User: One histidine stands out at this site on a bacterial Rieske domain-containing protein: it sits in a loop of the kind that normally holds an iron-sulfur cluster.

The target is: MKGTKLVKTLPASNFIEVIGTDEVPEGQCLGLMVEGHFLGIHNVDGQFYVVDNTCPHGGGVLHAGGLENDVVVCPIHQWKFDVKTGQCIWPKKCQIATYPVKVFEDQIYVDITSPSIPAKTNQVHVYHVKRPNRVQIAKAQ

The starting 71-residue minibinder is: GLTEIEQEFYEDLKEHQDEKGATVESVRRQIARSEEYRRMFLAMGADDSVLAYRYNQIRLDYLYEKLKELQ

Computed backbone of the complex, before any changes:
């Protein structure tokens, strides 16, 4: 017997509620600032993946290049990253951190304390700054 | 001043633009994109501790100087 009906529990306290699933339609992505982390959230076939949103090559805004299947392409130098694994597909020189994600009651939760790789694994330094927390999505007018 | 890593990034920007044969039009498009990013970052409350913001500012400084050189 499967336990799929046993527990409907809030994610553990290290998970932060960031945005509703309705805000990230299938095939789309967007950028978020979560406790000083600039992250990208991506909906690939109904599954959500969260990665660093800063290109380690030139500091580009990754989500702005758009999502094609499971690949985001940096708009600056067209470096390609697999959002499921964080691996650079081209030119295969680096990777970006991925973060654990859970969905509970149509809300997306992210554990920013458990990146797949240390934040300082490339030549670009990522500084974490504690601030009053706001999750904002910038809009063009 | 730029840190050593930031200086390496700046030199990479220069080399890449030289290899591609930057034009006034291409530089202006890059400026417009980076200015849009700057506005986005400021709306999110970013400062220099956010690397994408910091590097975008360095890119803008380079691009404006490059534009002057091309004109």
């Amino acid at each position: 017997m499967k336990g799929t009906k046993l527990v409907k529990t809030l994610p553990a306290s290290n998970f932060i509620e960031v945005i509703g699933t309705d805000e990230v339609p299938e095939g789309q992505c967007l950028g978020l600032m979560v406790e000083g982390h600039f992250l990208g959230i991506h909906n690939v076939d109904g599954q959500f993946y969260v990665v660093d949103n800063t290109c380690p090559h030139g500091g580009g805004v990754l989500h702005a290049g758009g999502l094609e299947n499971d690949v985001v392409v940096c708009p600056i130098h067209q470096w390609k990253f697999d959002v499921k694994t964080g691996q650079c597909i081209w030119p295969k020189k680096c990777q970006i951190a991925t973060y654990p994600v859970k969905v509970f009651e149509d809300q997306i939760y992210v554990d920013i304390t458990s990146p797949s790789i240390p934040a300082k694994t490339n030549q670009v330094h990522v500084y974490h700054v504690k601030r009053p927390n706001r999750v904002q999505i910038a809009k063009a007018q | 001043g730029l840190t050593e890593i930031e200086q390496e990034f700046y030199e990479d920007l220069k080399e890449h633009q030289d290899e591609k044969g930057a034009t006034v039009e291409s530089v202006r498009r890059q400026i417009a994109r980076s200015e849009e990013y700057r506005r986005m970052f400021l709306a999110m409350g970013a400062d220099d501790s956010v690397l994408a913001y910091r590097y975008n500012q360095i890119r803008l400084d380079y691009l404006y100087e490059k534009l002057k050189e091309l004109q």

What lies around that histidine?

Advisor: It is the target's H77, and the site also takes in H57, G58 and G59 on a loop, and M33 and F38 on strands. All structures and outcomes here are computed, not measured. Each design is compared with the template, the best binder so far.

User: Tell me what F41H, A43R and D47Y together do to affinity. The binder's F41, on helix 2, rests against target F38 and V61; the other two have no stable contacts.

Advisor: They lower predicted affinity sharply, and no reliable pose emerges. A polar histidine may suit that hydrophobic patch poorly, but the three swaps can't be separated.

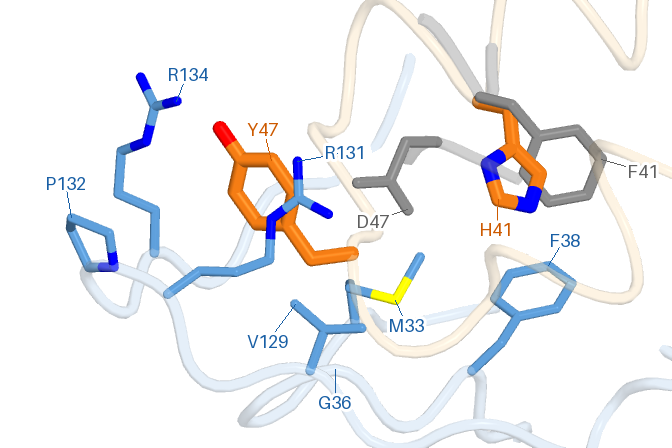
F41H and D47Y overlaid on the template's pose near M33, F38 and R131, with old side chains gray, new ones orange and target residues blue. Only one of the repeated predictions is pictured each time, with dashes for its possible hydrogen bonds; the discussion ignores those that don't recur across predictions.

User: The binder's loop residue S49 grazes target Y127. True or false: with S49F, it no longer binds as well as the template.

Advisor: True, it is predicted to bind much less well, with no dependable placement. Perhaps the ring is too bulky here, or the loop needs serine to turn.

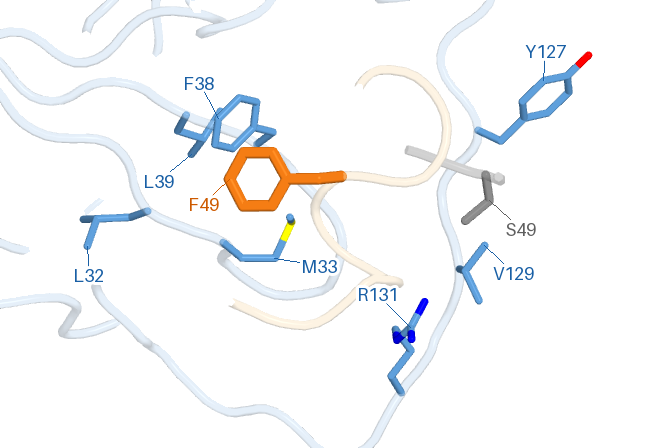
S49F overlaid on the template's pose near target M33, F38 and Y127.

User: L51, on binder helix 3, lies against target V126. Characterise the outcome of L51R.

Advisor: Essentially unchanged predicted binding, so the template stays. The pose shifts, and R51 forms a salt bridge with target D52 and touches Q123. The new contacts may simply offset the lost one.

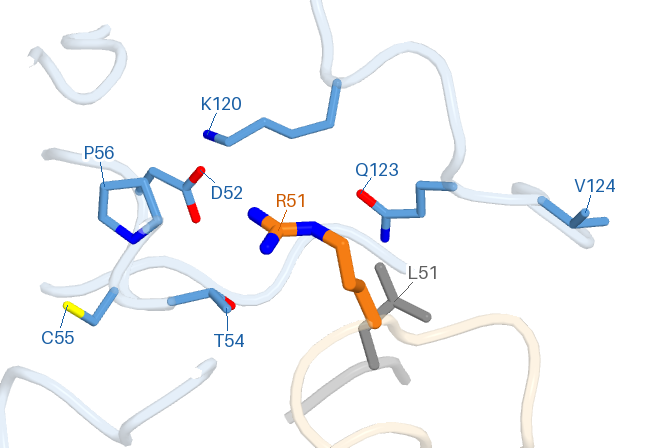
L51R with target D52, Q123 and V124.

User: R59, on helix 3, hydrogen-bonds to the backbone of target G58 and leans on I76. Hypothetically, would R59K make binding worse or better?

Advisor: Worse, by prediction, and the pose becomes uncertain. Lysine keeps the charge, so arginine's reach or flat guanidinium group probably matters.

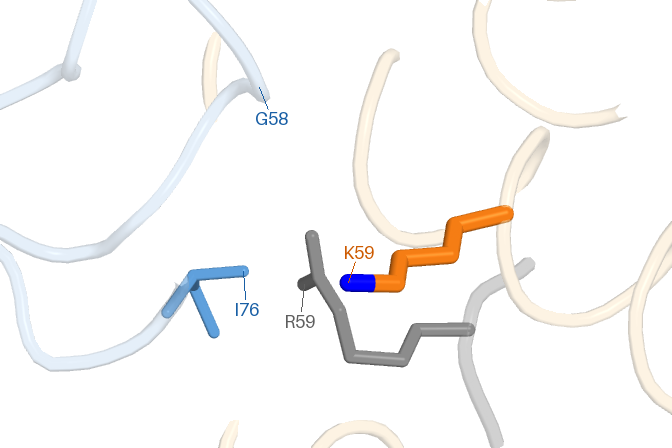
R59K beside target G58 and I76.

User: What would you expect from R33H, E36Q and L51D? On helix 2, R33 brushes target P75 and I76, and E36 brushes A140; L51 meets V126.

Advisor: Expect weaker binding, likely. No trustworthy pose remains. Aspartate at 51 might be repelled by target D52, though either companion swap could be responsible.

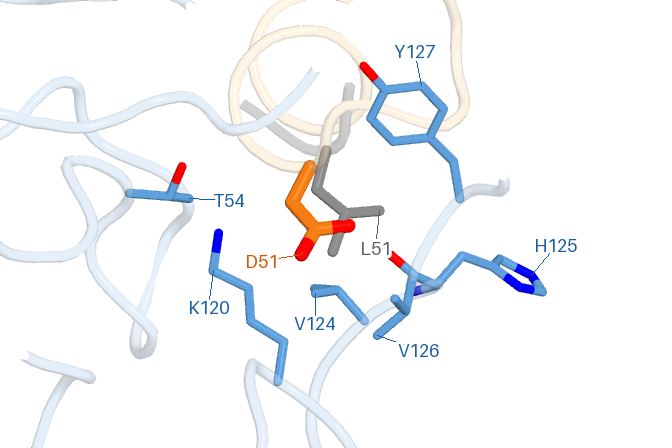
L51D near target T54, K120 and V126.

User: Suppose D47K were introduced in the binder's loop, where D47 has no lasting contact. What would happen?

Advisor: Probably little change in binding. The pose moves, but K47 finds no partner either, which suggests charge matters little here.

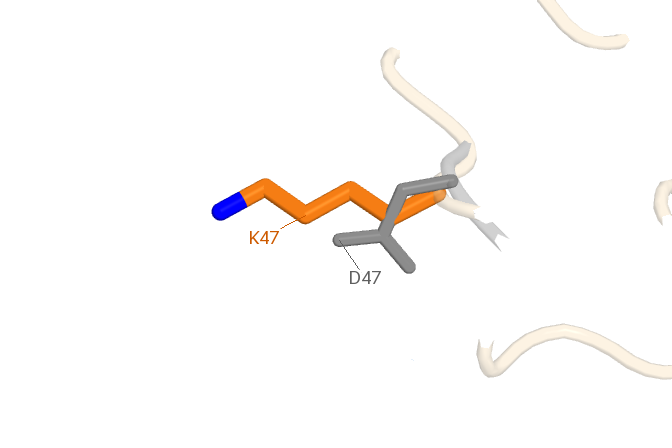
D47K, with the old binder overlaid on the new pose and no target residue close enough to draw.

User: M44, on helix 2, nestles against target M33 and F38. Tell me what M44H does to affinity.

Advisor: It lowers predicted affinity greatly, leaving no convincing pose. Flexible, nonpolar methionine can presumably mould to this surface as a rigid, polar ring cannot.

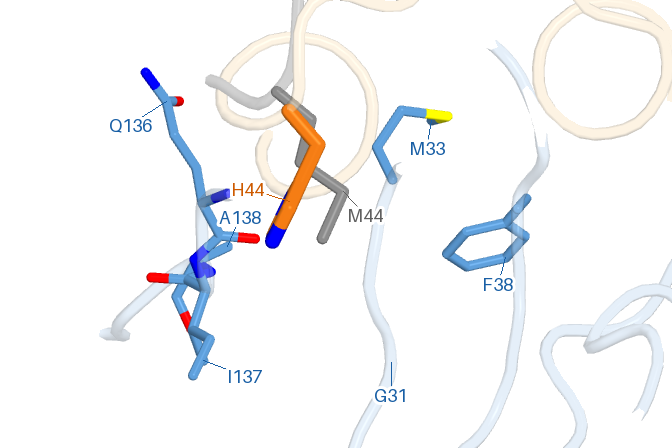
M44H overlaid on the template's pose near target M33, F38 and I137.

User: Back to R59 and its contacts with target G58 and I76. True or false: with R59S, the binder no longer matches the template.

Advisor: True, predicted binding is weaker and the placement unclear. Serine is much shorter and, like lysine, lacks the guanidinium, again pointing to arginine's shape.

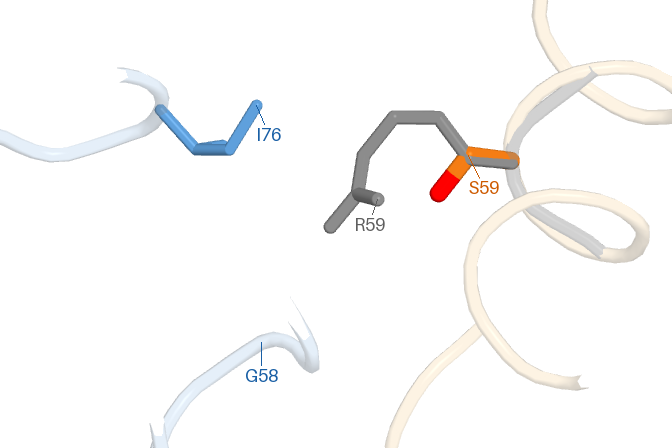
R59S overlaid on the template's pose beside target G58 and I76.

User: Characterise H16G, Y37L and L51P together. H16, on helix 1, touches target H77; Y37, on helix 2, covers V61 and A64; L51 meets V126.

Advisor: Impaired binding is predicted, without a settled pose. Glycine and proline can both destabilise helices, and leucine offers less surface than a ring. Any of these could contribute.

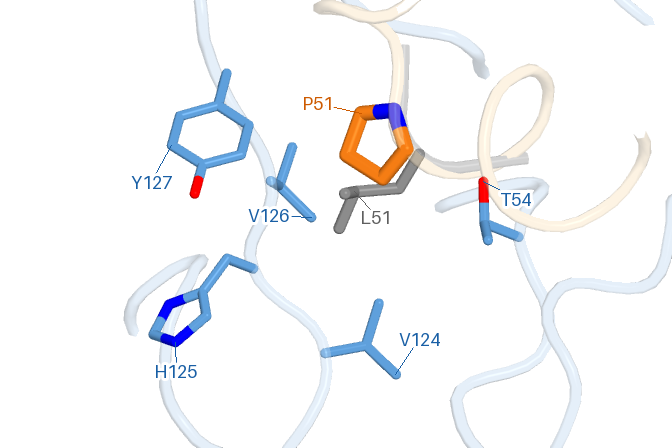
L51P overlaid on the template's pose near target T54, V124 and V126.

User: Hypothetically, would E36Y, Y37L and S49I be worse or better? E36 skims target A140, Y37 covers V61 and A64, and S49 skims Y127.

Advisor: Much worse, in the prediction, with no firm pose. This design again removes the ring at 37 and adds bulk at 49, though no single cause is isolated.

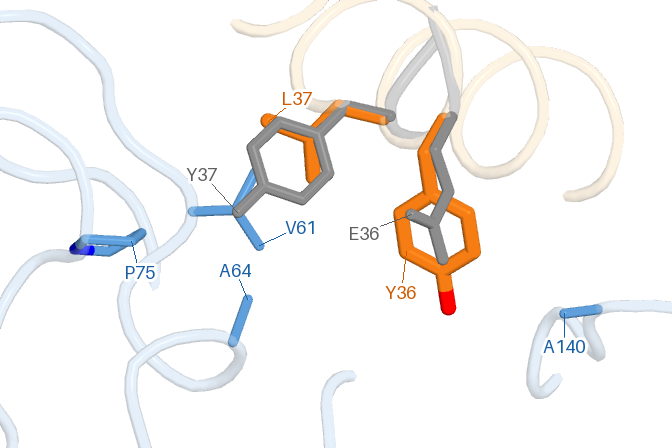
Y37L and E36Y overlaid on the template's pose near target V61, A64 and A140.

User: A52, on helix 3, sits against target F38 and T54. What would you expect from A52E?

Advisor: Expect far weaker binding, likely. The binder has no reliable placement. A spot that fits a methyl group probably cannot house a longer, charged side chain.

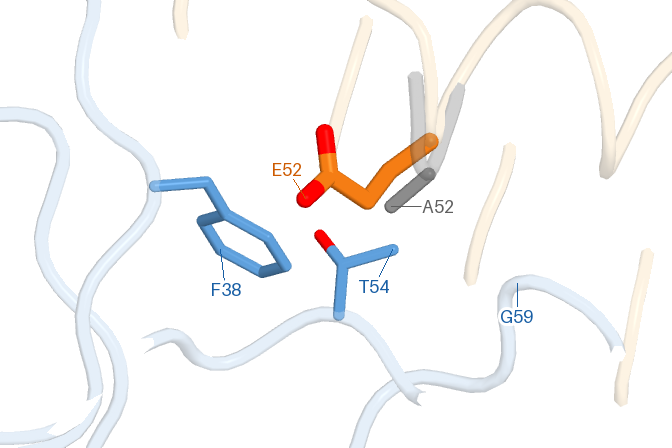
A52E overlaid on the template's pose near target F38, T54 and G59.

User: Suppose F41K were introduced alone, replacing the ring against target F38 and V61. What would happen?

Advisor: Binding would probably weaken drastically, and no credible pose is found. Burying a charge against nonpolar residues is costly, so this position appears to need a hydrophobic side chain.

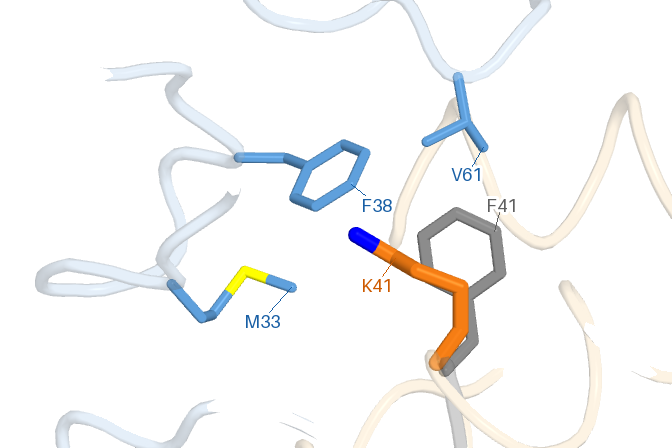
F41K overlaid on the template's pose near target M33, F38 and V61.

User: Tell me what Y37F does to affinity, given that Y37 covers target V61 and A64.

Advisor: It raises predicted affinity, and this design becomes the template. The pose shifts, with F37 on the same two residues. The contacts don't explain the gain, though losing the hydroxyl may make the ring easier to bury.

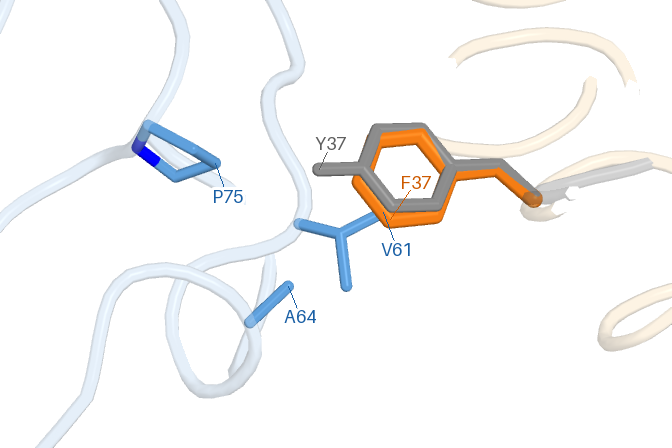
Y37F near target V61, A64 and P75, with the old binder overlaid on the new pose.

User: In this template Y55, on helix 3, rests on target V124. True or false: with Y55K, the binder no longer binds as well.

Advisor: False; it is predicted to bind better, and Y55K is carried forward. K55 only grazes target T54, but the binder resettles. Its T3 and E6 hydrogen-bond to target N122, and F9 reaches G59. Meanwhile R33 loses a hydrogen bond to the backbone of target P75, L51 leaves Q123, and A52 leaves T54. The benefit plausibly comes from this repositioning.

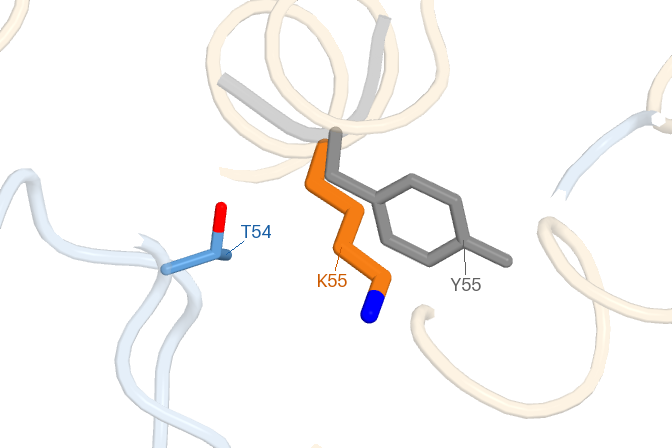
Y55K beside target T54, with the old binder overlaid on the new pose.

User: Characterise F9I, R33S and L51F. F9, on helix 1, lies over target G58 and G59. R33 hydrogen-bonds to the A64 backbone and touches P75 and I76, while L51 now meets K120, T121 and N122.

Advisor: Severely impaired predicted binding, with the pose in doubt. Glycines expose backbone that a flat ring may cover better than isoleucine does, but two other contacts change too.

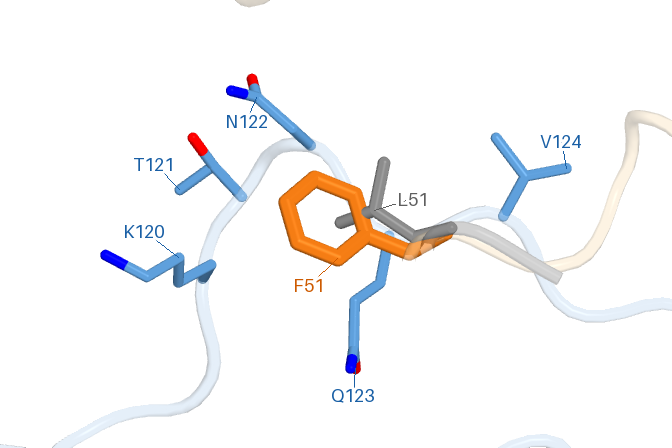
L51F near target K120, T121 and N122.

User: Hypothetically, would K20D, E36R and V50I be worse or better? K20, on helix 1, and E36 have no steady partners; V50, in the loop, touches target M33.

Advisor: Much better, by prediction, and all three enter the template. D20 hydrogen-bonds to target H77, I50 touches G36 as well as M33, and R36 makes no stable contact. The binder's E19 gains a hydrogen bond to target H57, and R59 settles on I76. Three hydrogen bonds go: binder Q30 to H77, and R33 and R59 to the backbones of A64 and G58. Pairing carboxylates with both histidines is a plausible reason, although no swap can be credited alone.

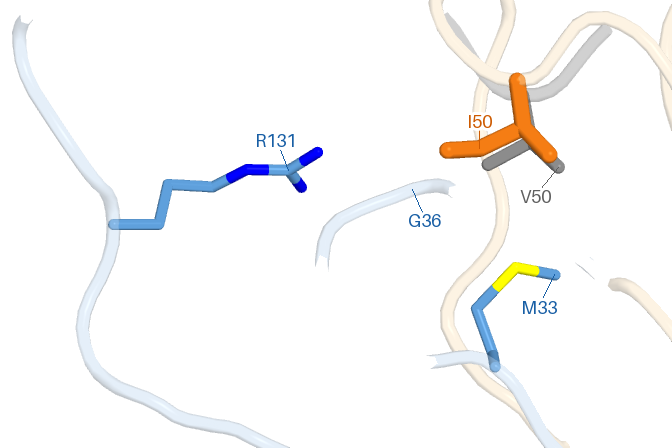
V50I with target M33, G36 and R131.

User: What would you expect from E6Q, D20K and M44A? E6 hydrogen-bonds to target N122 and D20 to H77, while M44 now contacts L32, M33, F38, Q136, I137 and A138.

Advisor: Expect much weaker binding, probably, with no well-defined pose. Alanine cannot fill methionine's space, and lysine cannot accept a hydrogen bond as aspartate does. Their shares, and that of E6Q, are unknown.

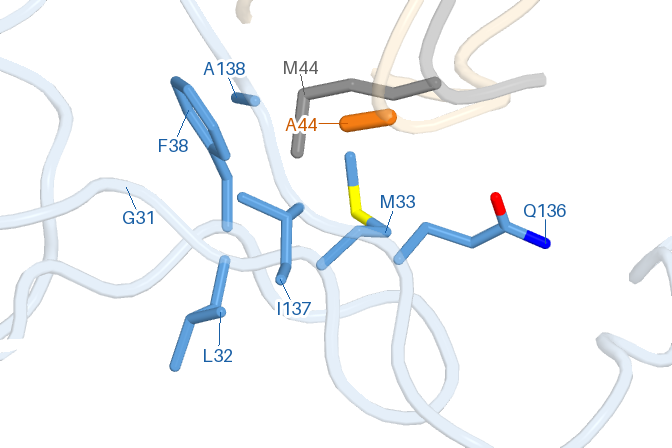
M44A among target M33, F38, I137 and A138.

User: Suppose F9S, L13S and M44Q were introduced. F9 covers target G58 and G59, L13 on the same helix grazes G58, and M44 sits in the patch around M33 and F38.

Advisor: Binding would probably weaken greatly, and the pose is unresolved. All three turn nonpolar side chains polar, which may undermine packing at the interface or within the binder.

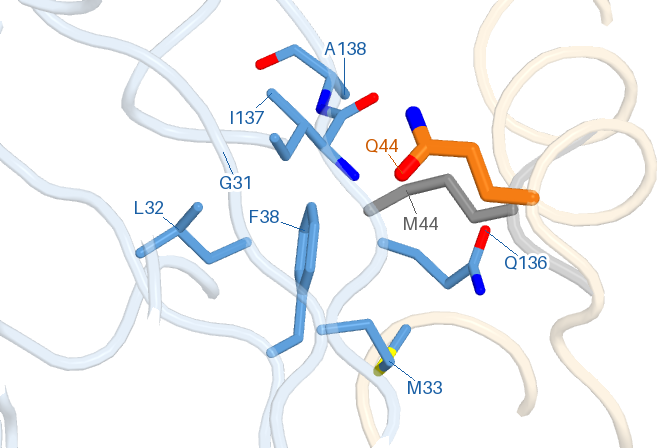
M44Q overlaid on the template's pose near target M33, F38 and I137.

User: E19, on helix 1, hydrogen-bonds to target H57. Tell me what E19K does to affinity.

Advisor: It lowers predicted affinity steeply. K19 finds no stable partner, and D20 loses its bond to target H77. R59 regains its bond to the G58 backbone, which evidently does not compensate. The two acidic residues seem to work as a pair.

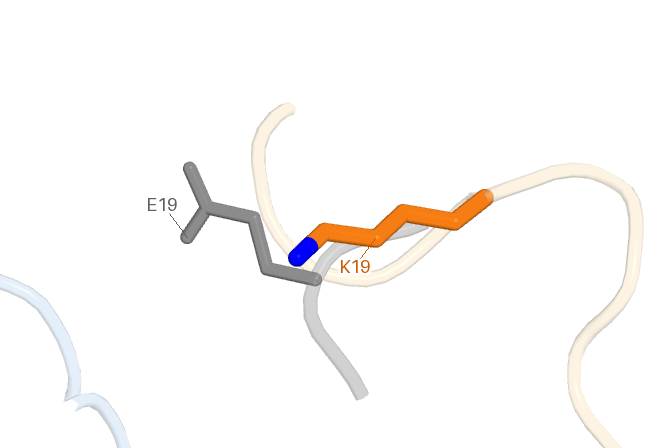
E19K, with the old binder overlaid on the new pose and no target residue close enough to draw.

User: Which design is best overall?

Advisor: The one carrying K20D, E36R, Y37F, V50I and Y55K, which has a confidently modelled interface and is predicted to bind far better than the start.

Its sequence is: GLTEIEQEFYEDLKEHQDEDGATVESVRRQIARSERFRRMFLAMGADDSILAYRKNQIRLDYLYEKLKELQ

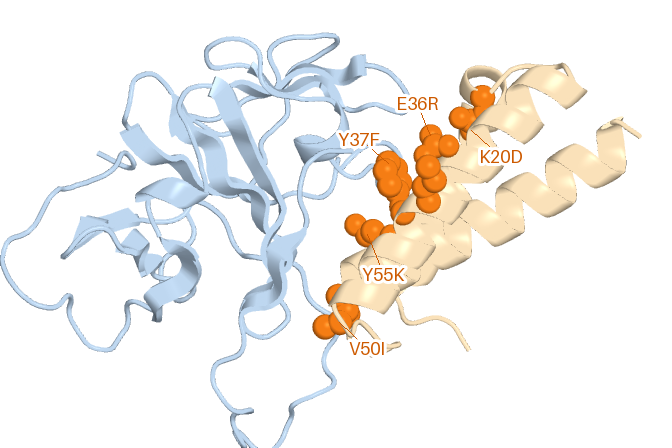
The final complex, with the target pale blue, the binder pale orange and side chains that differ from the start as orange spheres.

User: What does this target want from a binder?

Advisor: The predictions favor a hydrophobic core of contacts, with the binder's F37, M40, F41 and M44 covering the target surface around M33, F38 and V61. Phenylalanine beats tyrosine at 37, and a small alanine fits at 52 against target F38. Binder I50 on M33 and F9 over G58 and G59 extend the packing, though neither is tested alone.

They also favor acidic residues at binder positions 19 and 20, facing target H57 and H77, with the clearer evidence for E19. Arginine is preferred at 59, beside target I76, and lysine over tyrosine at 55, where the accompanying shift brings E6 to target N122. Position 47 tolerates lysine, and 51 tolerates arginine, at least in the starting design.

The things to avoid, on these predictions, are polar or charged side chains at 41 and 44, a long acidic one at 52, bulk at 49, substitutes for arginine at 59, and a positive charge at 19.